A binder at this site on a LamG domain-containing protein faced a mixed chemical problem. Aromatic and aliphatic side chains lay among polar and charged ones, across strands and loops. Covering nonpolar surface is generally favorable, but a polar group stripped of water needs a new partner.

The target sequence was: MEFWVKKDKIQWNDGLIEVLVNLTSKNKNGSIFIVKDSDNKLKFFHVLLGKGRTNVELDVSDLSSSETHHIAATWSVSKKETALYIDGGKKIAKSKIKY

The starting binder was an antibody Fv: VH: QVQLVQSGAEVKKPGASVKVSCKASGYNFTKADVSWVRQAPGQGLEWMGVIYTDGSTDYAQKLQGRVTMTTDTSTSTAYMELRSLRSDDTAVYYCARDHRVAMDVWGQGTTVTVSS VL: DIQMTQSPSSLSASVGDRVTITCRASEDIRNKLSWYQQKPGKAPKLLIYAAAPSHTGVPSRFSGSGSGTDFTLTISSLQPEDFATYYCQQYYSKITFGQGTKLEIK

The predicted pose of the binder on its target:
Amino acid sequence: MEFWVKKDKIQWNDGLIEVLVNLTSKNKNGSIFIVKDSDNKLKFFHVLLGKGRTNVELDVSDLSSSETHHIAATWSVSKKETALYIDGGKKIAKSKIKY
Amino acid sequence: QVQLVQSGAEVKKPGASVKVSCKASGYNFTKADVSWVRQAPGQGLEWMGVIYTDGSTDYAQKLQGRVTMTTDTSTSTAYMELRSLRSDDTAVYYCARDHRVAMDVWGQGTTVTVSS
Amino acid sequence: DIQMTQSPSSLSASVGDRVTITCRASEDIRNKLSWYQQKPGKAPKLLIYAAAPSHTGVPSRFSGSGSGTDFTLTISSLQPEDFATYYCQQYYSKITFGQGTKLEIK
Repeated sequence: MEFWVKKDKIQWNDGLIEVLVNLTSKNKNGSIFIVKDSDNKLKFFHVLLGKGRTNVELDVSDLSSSETHHIAATWSVSKKETALYIDGGKKIAKSKIKY
Repeated sequence: QVQLVQSGAEVKKPGASVKVSCKASGYNFTKADVSWVRQAPGQGLEWMGVIYTDGSTDYAQKLQGRVTMTTDTSTSTAYMELRSLRSDDTAVYYCARDHRVAMDVWGQGTTVTVSS
Repeated sequence: DIQMTQSPSSLSASVGDRVTITCRASEDIRNKLSWYQQKPGKAPKLLIYAAAPSHTGVPSRFSGSGSGTDFTLTISSLQPEDFATYYCQQYYSKITFGQGTKLEIK
């Protein structure tokens, strides 16, 4: 999935929680979250009900709030990988799926 | 460093009022709500209400009419006033920073004792 | 008002055990649920919000799951510092807390 955060929409370094994405599957077995947490990290949580969760995170405290930023998050159960990308890969984090 | 620092312990008689202060530091006070939660001795947590960033409030039904929550943005301070105190209002009163998804930072608590 | 019922009311377990605490809502609250830890004489500490995401600094042994009316908090390997009371909280309609679960370590 991918989306843009428009300039002046969010303060990336303010120590506040902002939920950017909160989606639950139709059968309620899986959820995804993208959150700017109070530690000023952007976090992608992929959750499978009854199995566990996987998360990746990037420090975003240095992102300019006066600029528009592109966020992409990917997950592949077959490759057992989750990833988070900012601005076409200027910042990247990857993690193994643990379930 | 994000902190909420509350005013000190209070001892009150039945029928009196109490006003607890909660001073915020380390974040933009105008960007997060403040919730108030109390805990009677040996009991669980009880939500009292929230004051939103626009100054509007939402109170727990059982406290409606006895509680007033306000803020002073110039001092980054939230206030909770509880009137017509009864002995069962004896509790520790907490303020908490509320993101409408969670209360992530809590004050140290203010003990209010109501005794005749 | 939405009632939140926790089970069990109290629980004893050994270090290293897997512990599960449940919380049931009286109506569908989607994923609008948080978990808190409270140690004696201390303010509550946020563990989990939106049913599953963990708050910063929370050890990975804490995990949350559920949606709708049934929710769980799991501690995968209990540590001595996990002795506390645990509360669920809904934020779908106003705010209500569960009655708490006291976790004692054998």

All structures and binding effects here came from computation, and experiments might show something different. Binder residues carry H: or L: for the heavy or light chain, while target residues have no prefix. Numbering is sequential along each chain and follows no antibody scheme. Each design was made from the template, meaning the best design so far. Initially that was the starting Fv, which could not be placed reliably on the target.

With H:H99Y in CDR-H3, predicted binding weakened. The mutation exchanged an imidazole for a larger phenol, but neither complex was defined well enough to show why that hurt.

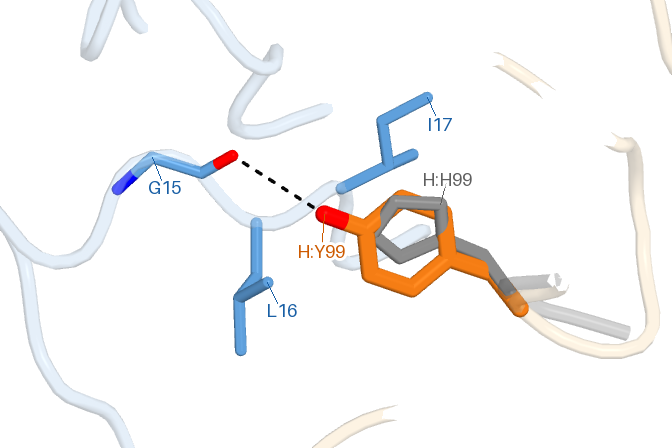
H:H99Y is shown near Gly15, Leu16 and Ile17, with the old side chain gray, the new one orange and target residues blue. Throughout, dashed lines are the polar contacts of just the one model drawn; the text goes by what most predictions agree on, which may be fewer bonds.

Put simply, H:K31R, L:P53E and L:T56A made the binder stick less tightly in the prediction. CDR-H1 kept its positive charge, while CDR-L2 gained an acid and lost a hydroxyl. The binding geometry remained too uncertain to offer an explanation.

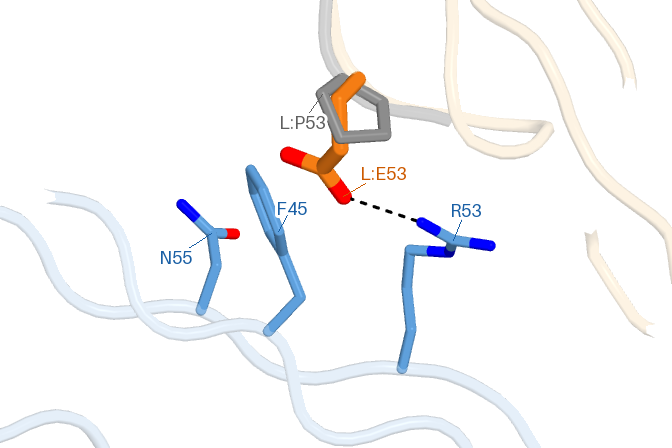
L:P53E is shown near Phe45, Arg53 and Asn55, with the old binder laid onto the new pose.

It seemed that H:Y27M, H:D104F and L:T56Y, when placed in the template, were unfavorable to computed binding. New aromatic rings in CDR-H3 and CDR-L2, combined with the loss of one in CDR-H1, still yielded no trustworthy contacts.

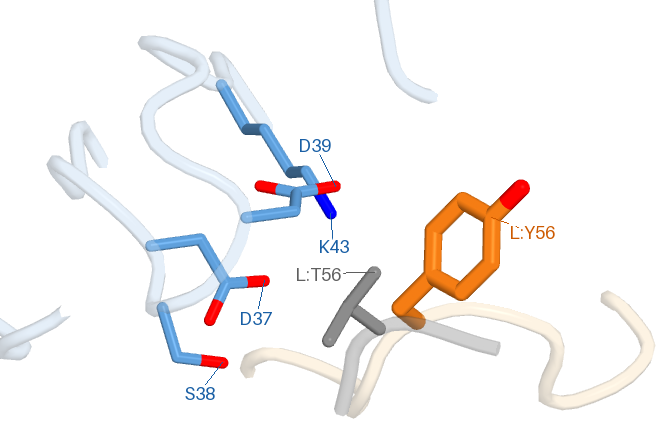
L:T56Y is shown with Asp37, Ser38, Asp39 and Lys43.

Grafting H:Y27H, H:V101T and L:P53S onto the template loosened its predicted grip. All three mutations increased polarity, but without a dependable picture of the complex, the cause stayed open.

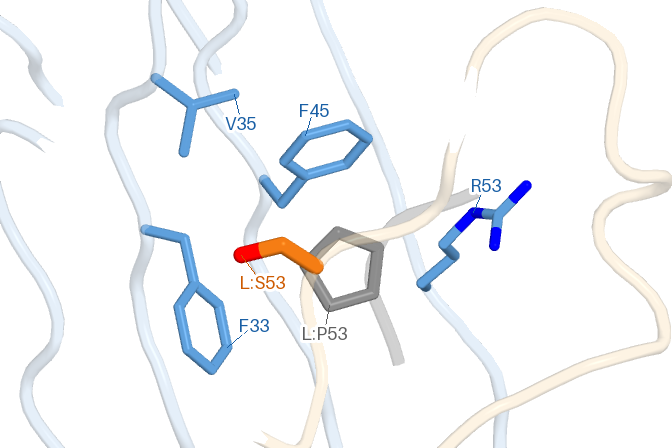
L:P53S is shown with Phe33, Val35, Phe45 and Arg53.

With H:K31V, L:N31Q, L:P53I and L:S54Y, modelled binding held roughly steady. Despite the added nonpolar surface, the Fv's placement was still unresolved, and the starting sequence remained the template.

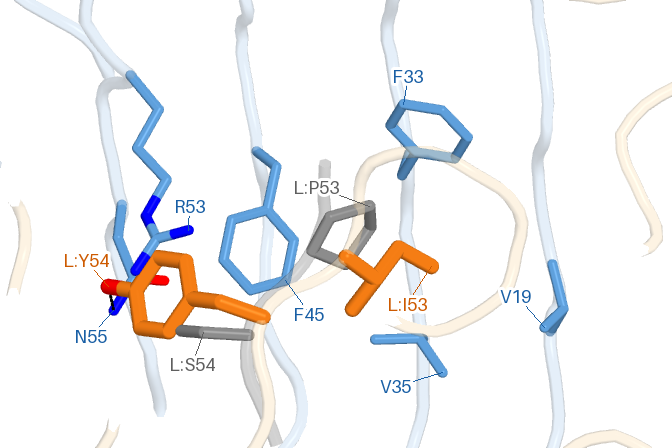
L:P53I and L:S54Y appear near Phe33, Val35, Phe45 and Arg53.

In short, L:N31Y in CDR-L1 was predicted to make the binder stick more tightly. A well-defined complex emerged, with L:Tyr31 resting against Asn22 and Phe33 on the target's strands. A broad ring can cover both an amide and another ring, which the short asparagine probably could not. This lone mutation earned the credit, and the design became the template.

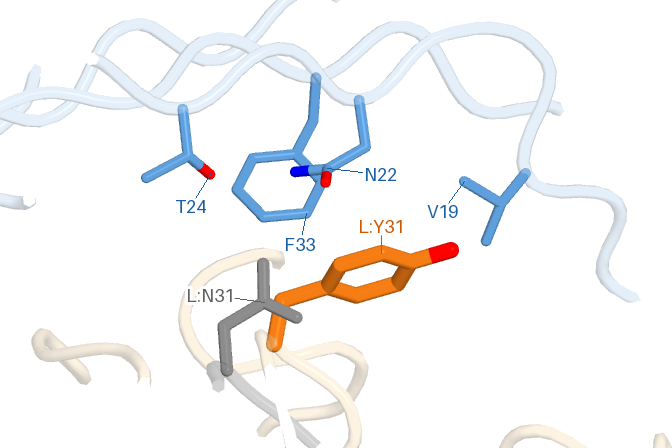
L:N31Y is shown with Val19, Asn22, Thr24 and Phe33.

Placed in this template, H:H99R, L:D28P, L:Y31D and L:P53D appeared strongly unfavorable to predicted binding. Previously, H:His99 had touched Leu16 and Ile17, L:Asp28 had formed a salt bridge with Lys28, and both L:Tyr31 and L:Pro53 had covered Phe33. The variant could not be positioned with confidence. Putting two carboxylates beside a phenyl ring was one plausible cost.

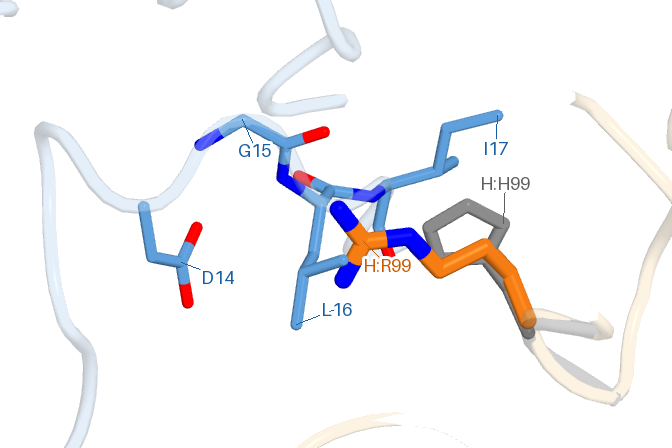
H:H99R is shown near Asp14, Gly15, Leu16 and Ile17, with the variant laid onto the template's pose.

Introducing H:D104V, L:Y49S and L:A52G loosened the template's modelled grip. The framework residue L:Tyr49 had lain against Ile17, Val35 and Asp37, hydrogen bonding to the last, while L:Ala52 had met Phe33 and Val47. Shrinking both probably sacrificed useful packing, although the new arrangement was uncertain.

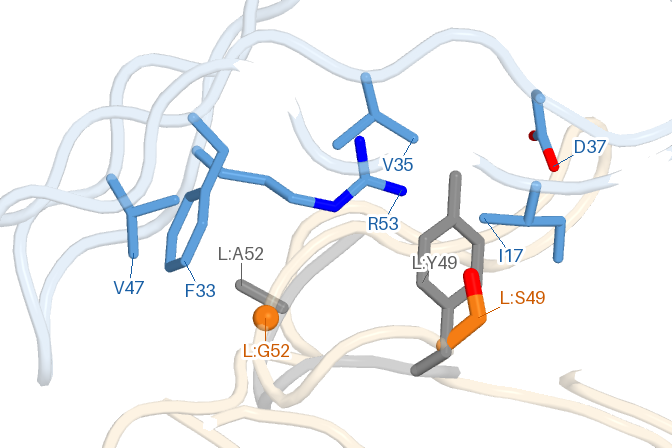
L:Y49S and L:A52G appear with Ile17, Phe33, Val35, Asp37, Val47 and Arg53.

With L:D28R, L:Y31L, L:P53I and L:H55G, computed binding weakened. Arginine replaced the acidic partner of Lys28 with a like charge, two residues covering Phe33 changed shape, and a lightly contacting histidine disappeared. No clear binding mode survived to help separate these effects.

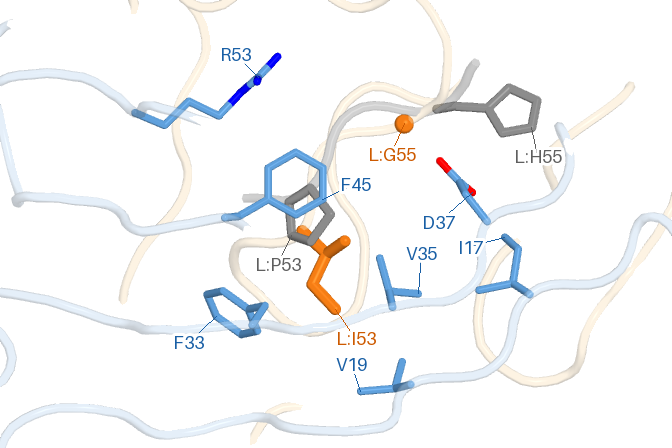
L:P53I and L:H55G appear near Ile17, Phe33, Val35, Asp37 and Phe45.

Put simply, L:A52V, L:S54T and L:Y92N made the binder stick far more tightly in the prediction. L:Val52 kept alanine's contact with Phe33 and its backbone hydrogen bond to Arg53, but no longer met Val47. L:Thr54 gave up serine's hydrogen bond to Arg53, and neither residue at L:92 engaged the target steadily.

These local changes did not explain the gain. Elsewhere, however, L:Tyr31 now reached Val19, L:Pro53 reached Val35, and L:Ser63 met Arg53, suggesting that the light chain had settled more snugly. All three mutations entered the template.

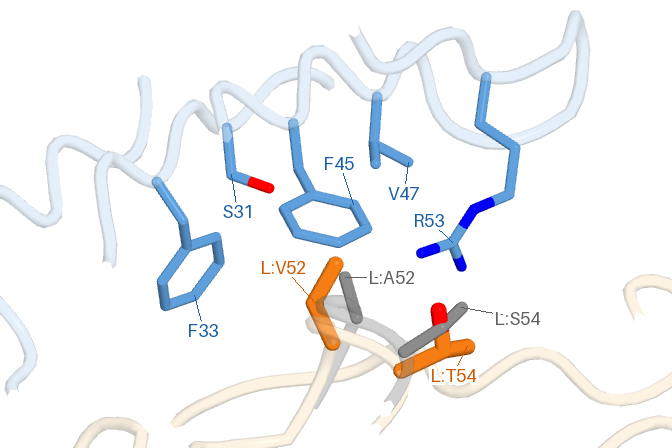
L:A52V and L:S54T appear with Ser31, Phe33, Phe45, Val47 and Arg53.

It seemed that H:H99N, L:Y31V, L:P53F and L:T56S were highly unfavorable to modelled binding. In the template, compact L:Pro53 had fitted against Phe33, Val35 and Phe45, and phenylalanine may have been too bulky there. The L:Tyr31 ring vanished too, however, and the resulting complex was too doubtful to interpret.

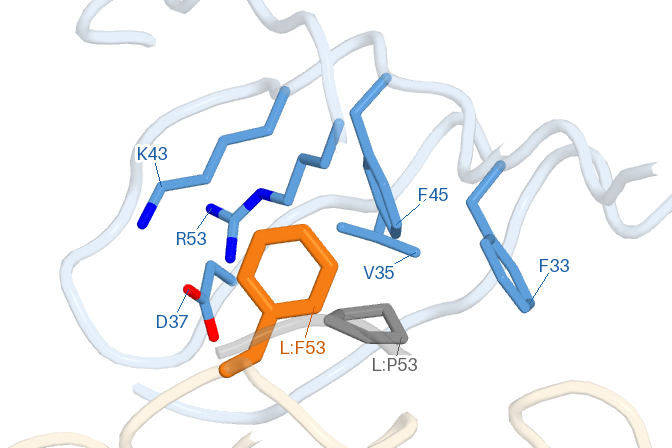
L:P53F is shown near Phe33, Val35, Phe45 and Arg53.

Grafting H:H99Y, H:D104I and L:Y31H onto the template greatly loosened its predicted grip. H:Tyr99 spread across Gly15, Leu16, Ile17 and Ser38 but lacked histidine's hydrogen bond to Glu18, while H:Arg97 lost its hold on Gly15 and Leu16. H:Ile104 only grazed Ile17, where aspartate had packed, and L:His31 bonded to Asn22 without covering Val19 or Phe33. The new contacts apparently could not repay those lost.

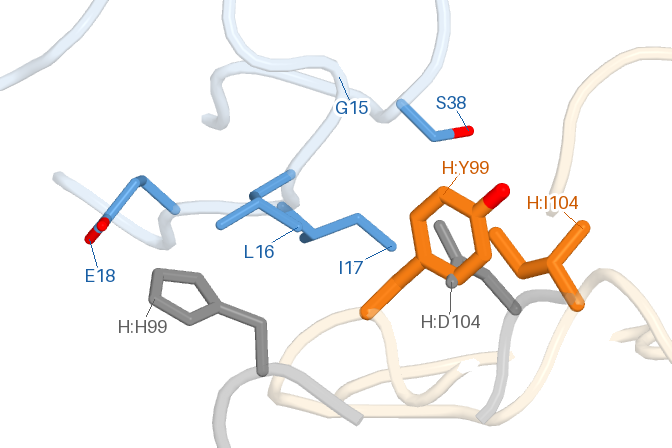
H:H99Y and H:D104I appear with Gly15, Leu16, Ile17, Glu18 and Ser38.

With L:Y31N, L:Y49E and L:T56L, expected binding weakened sharply. Both tyrosines had supplied packing, and glutamate at L:49 risked repelling Asp37. Leucine also lacked the hydroxyl of L:Thr56, which had hydrogen bonded to Asp39. Any of these could have mattered, and the Fv's orientation again became unclear.

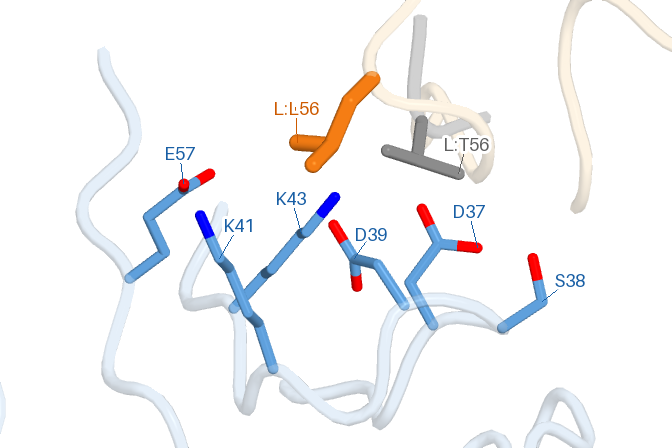
L:T56L is shown near Asp37, Ser38, Asp39 and Lys43, with the variant laid onto the template's pose.

In plain terms, H:K31L, H:H99K and L:Y31R were predicted to make the binder stick less tightly. H:Leu31 stayed marginal, like the lysine before it, while H:Lys99 gained salt bridges to Asp14 and Glu18. L:Arg31 kept Phe33 and hydrogen bonded to the target's Thr24 and Ser31, but left Val19 and Asn22. Polar contacts compete with water, which may explain why they failed to compensate.

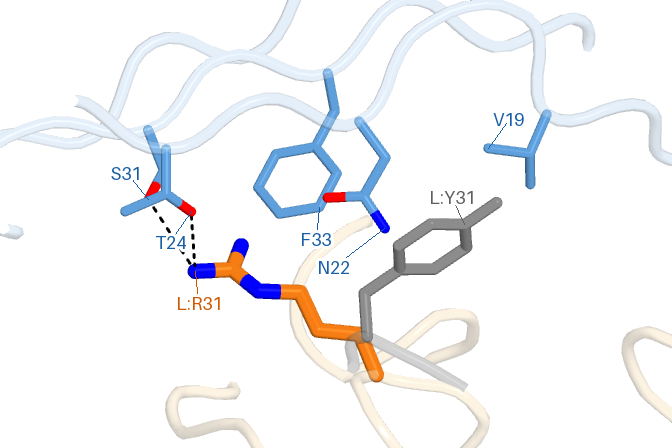
L:Y31R is shown with Val19, Asn22, Thr24, Ser31 and Phe33.

The mutation L:K32R, when placed in the template, seemed unfavorable to computed binding. This CDR-L1 position kept its charge, and neither side chain made lasting contact with the target, so the contacts left the result unexplained.

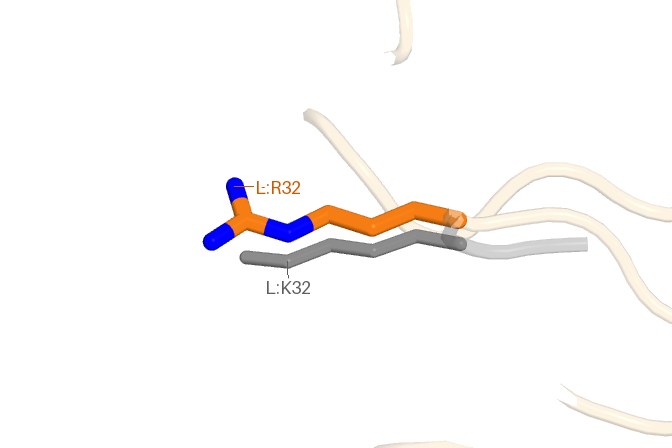
L:K32R is shown with no target residue close enough to draw.

Adding H:K31W, H:H99D, H:D104N and L:H55L greatly loosened the template's modelled grip. H:Trp31 reached Asp14 and H:Asp99 bonded to the Ile17 backbone in place of Glu18, but H:Asn104 merely brushed Ile17. L:Leu55 lost histidine's hydrogen bond to Ser38, the L:Thr56 backbone released Asp37, and packing on Val35 and Arg53 diminished. A disturbed fit around CDR-L2 may have outweighed the gains.

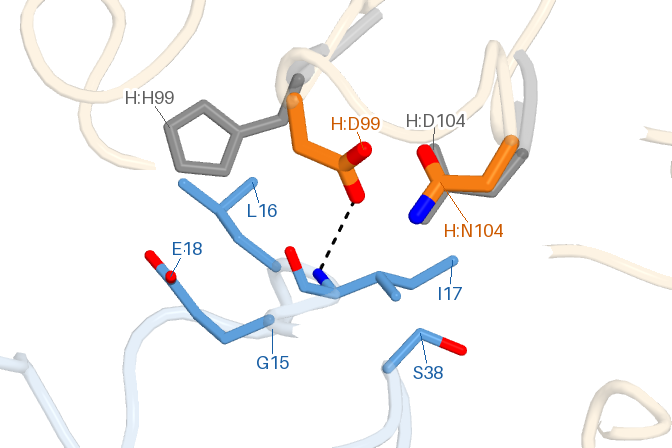
H:H99D and H:D104N appear with Gly15, Leu16, Ile17, Glu18 and Ser38.

With H:H99Q, L:Y31T and L:V52A, predicted binding weakened. H:Gln99 traded the Glu18 hydrogen bond for one to the Ile17 backbone, and L:Ala52 preserved valine's contacts. L:Thr31 bonded to Asn22 but seemed too small to cover Val19 and Phe33. The L:Gly64 backbone also lost its bond to Arg53.

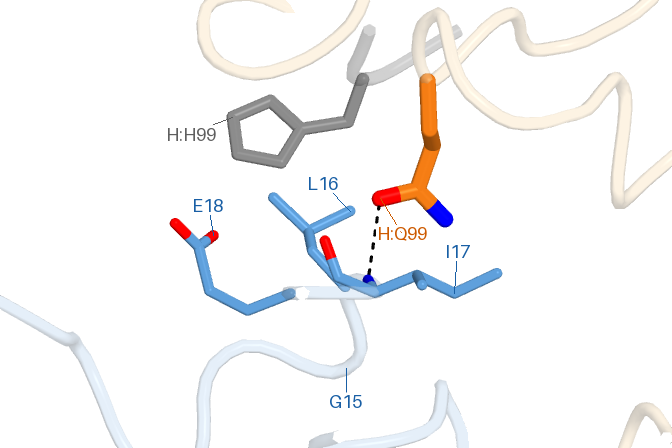
H:H99Q is shown with Gly15, Leu16, Ile17 and Glu18.

Put simply, H:K31R, H:T53S, H:H99G and L:Y91N made the binder stick more tightly in the prediction. Where lysine had only skimmed Leu16, H:Arg31 lay against Gln11 and formed a salt bridge with Asp14. H:Gly99 surrendered histidine's contacts with Leu16 and Glu18, while H:53 and L:91 had no consistent partners before or after. Arginine's reach toward the acidic Asp14 plausibly helped, and glycine may have relaxed CDR-H3, but neither was tested alone. All four mutations were kept.

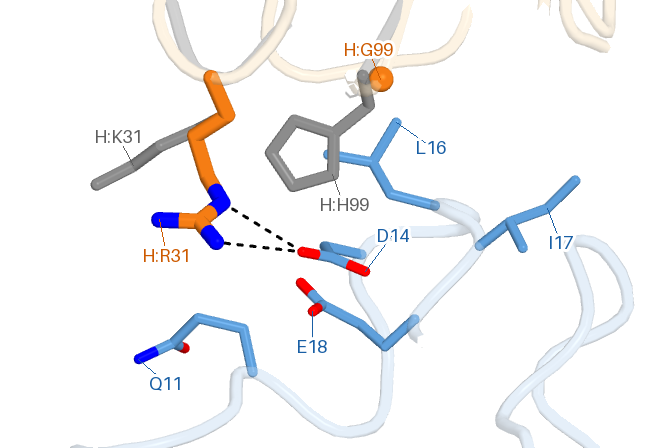
H:H99G and H:K31R appear with Gln11, Asp14, Leu16, Ile17 and Glu18.

That design was the best overall, with a confidently modelled interface and far better predicted binding than the start. It carried H:K31R, H:T53S, H:H99G, L:N31Y, L:A52V, L:S54T, L:Y91N and L:Y92N.

Its sequence was: VH: QVQLVQSGAEVKKPGASVKVSCKASGYNFTRADVSWVRQAPGQGLEWMGVIYSDGSTDYAQKLQGRVTMTTDTSTSTAYMELRSLRSDDTAVYYCARDGRVAMDVWGQGTTVTVSS VL: DIQMTQSPSSLSASVGDRVTITCRASEDIRYKLSWYQQKPGKAPKLLIYAAVPTHTGVPSRFSGSGSGTDFTLTISSLQPEDFATYYCQQNNSKITFGQGTKLEIK

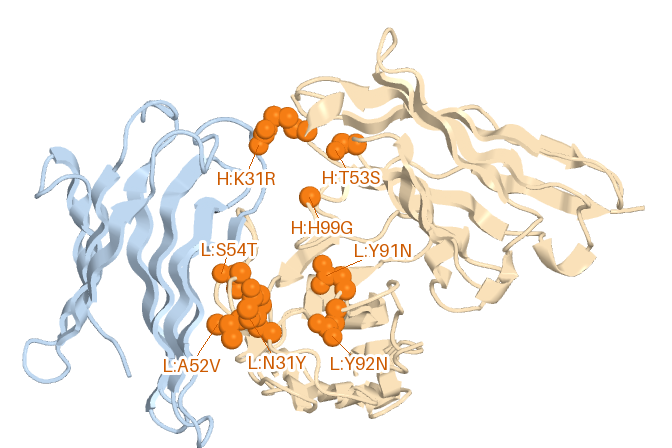
The whole final complex is shown with the target pale blue, the binder pale orange and side chains that differ from the start as orange spheres.

Taken together, the predictions favored close nonpolar packing around Phe33. The clearest preference was for tyrosine at L:31, spanning Val19, Asn22 and Phe33. It helped on its own, and every design that replaced it fared worse, though always alongside other mutations. Compact L:Ala50, L:Val52 and L:Pro53 completed this patch, while aromatic L:Tyr49 covered Ile17 and Val35.

Around that core, the favored interface offered hydrogen-bonding side chains to the Asp37–Asp39 loop through L:Tyr49, L:His55 and L:Thr56, and light-chain framework backbone to Arg53 and Lys28. On the heavy chain, it paired positive H:Arg31 with Asp14, bonded H:Arg97 to the Gly15 backbone, and set H:Ala32, H:Val101 and H:Asp104 against the Leu16–Ile17 stretch. H:99 needed no side chain in that setting.

Judging mostly from combined mutations, the predictions argued against acids facing Phe33 or Asp37, a bulky ring at L:53, and the loss of tyrosine at L:49 or polar groups at L:55 and L:56. They also disfavored adding hydrogen bonds or salt bridges at the expense of the packing supplied by L:Tyr31.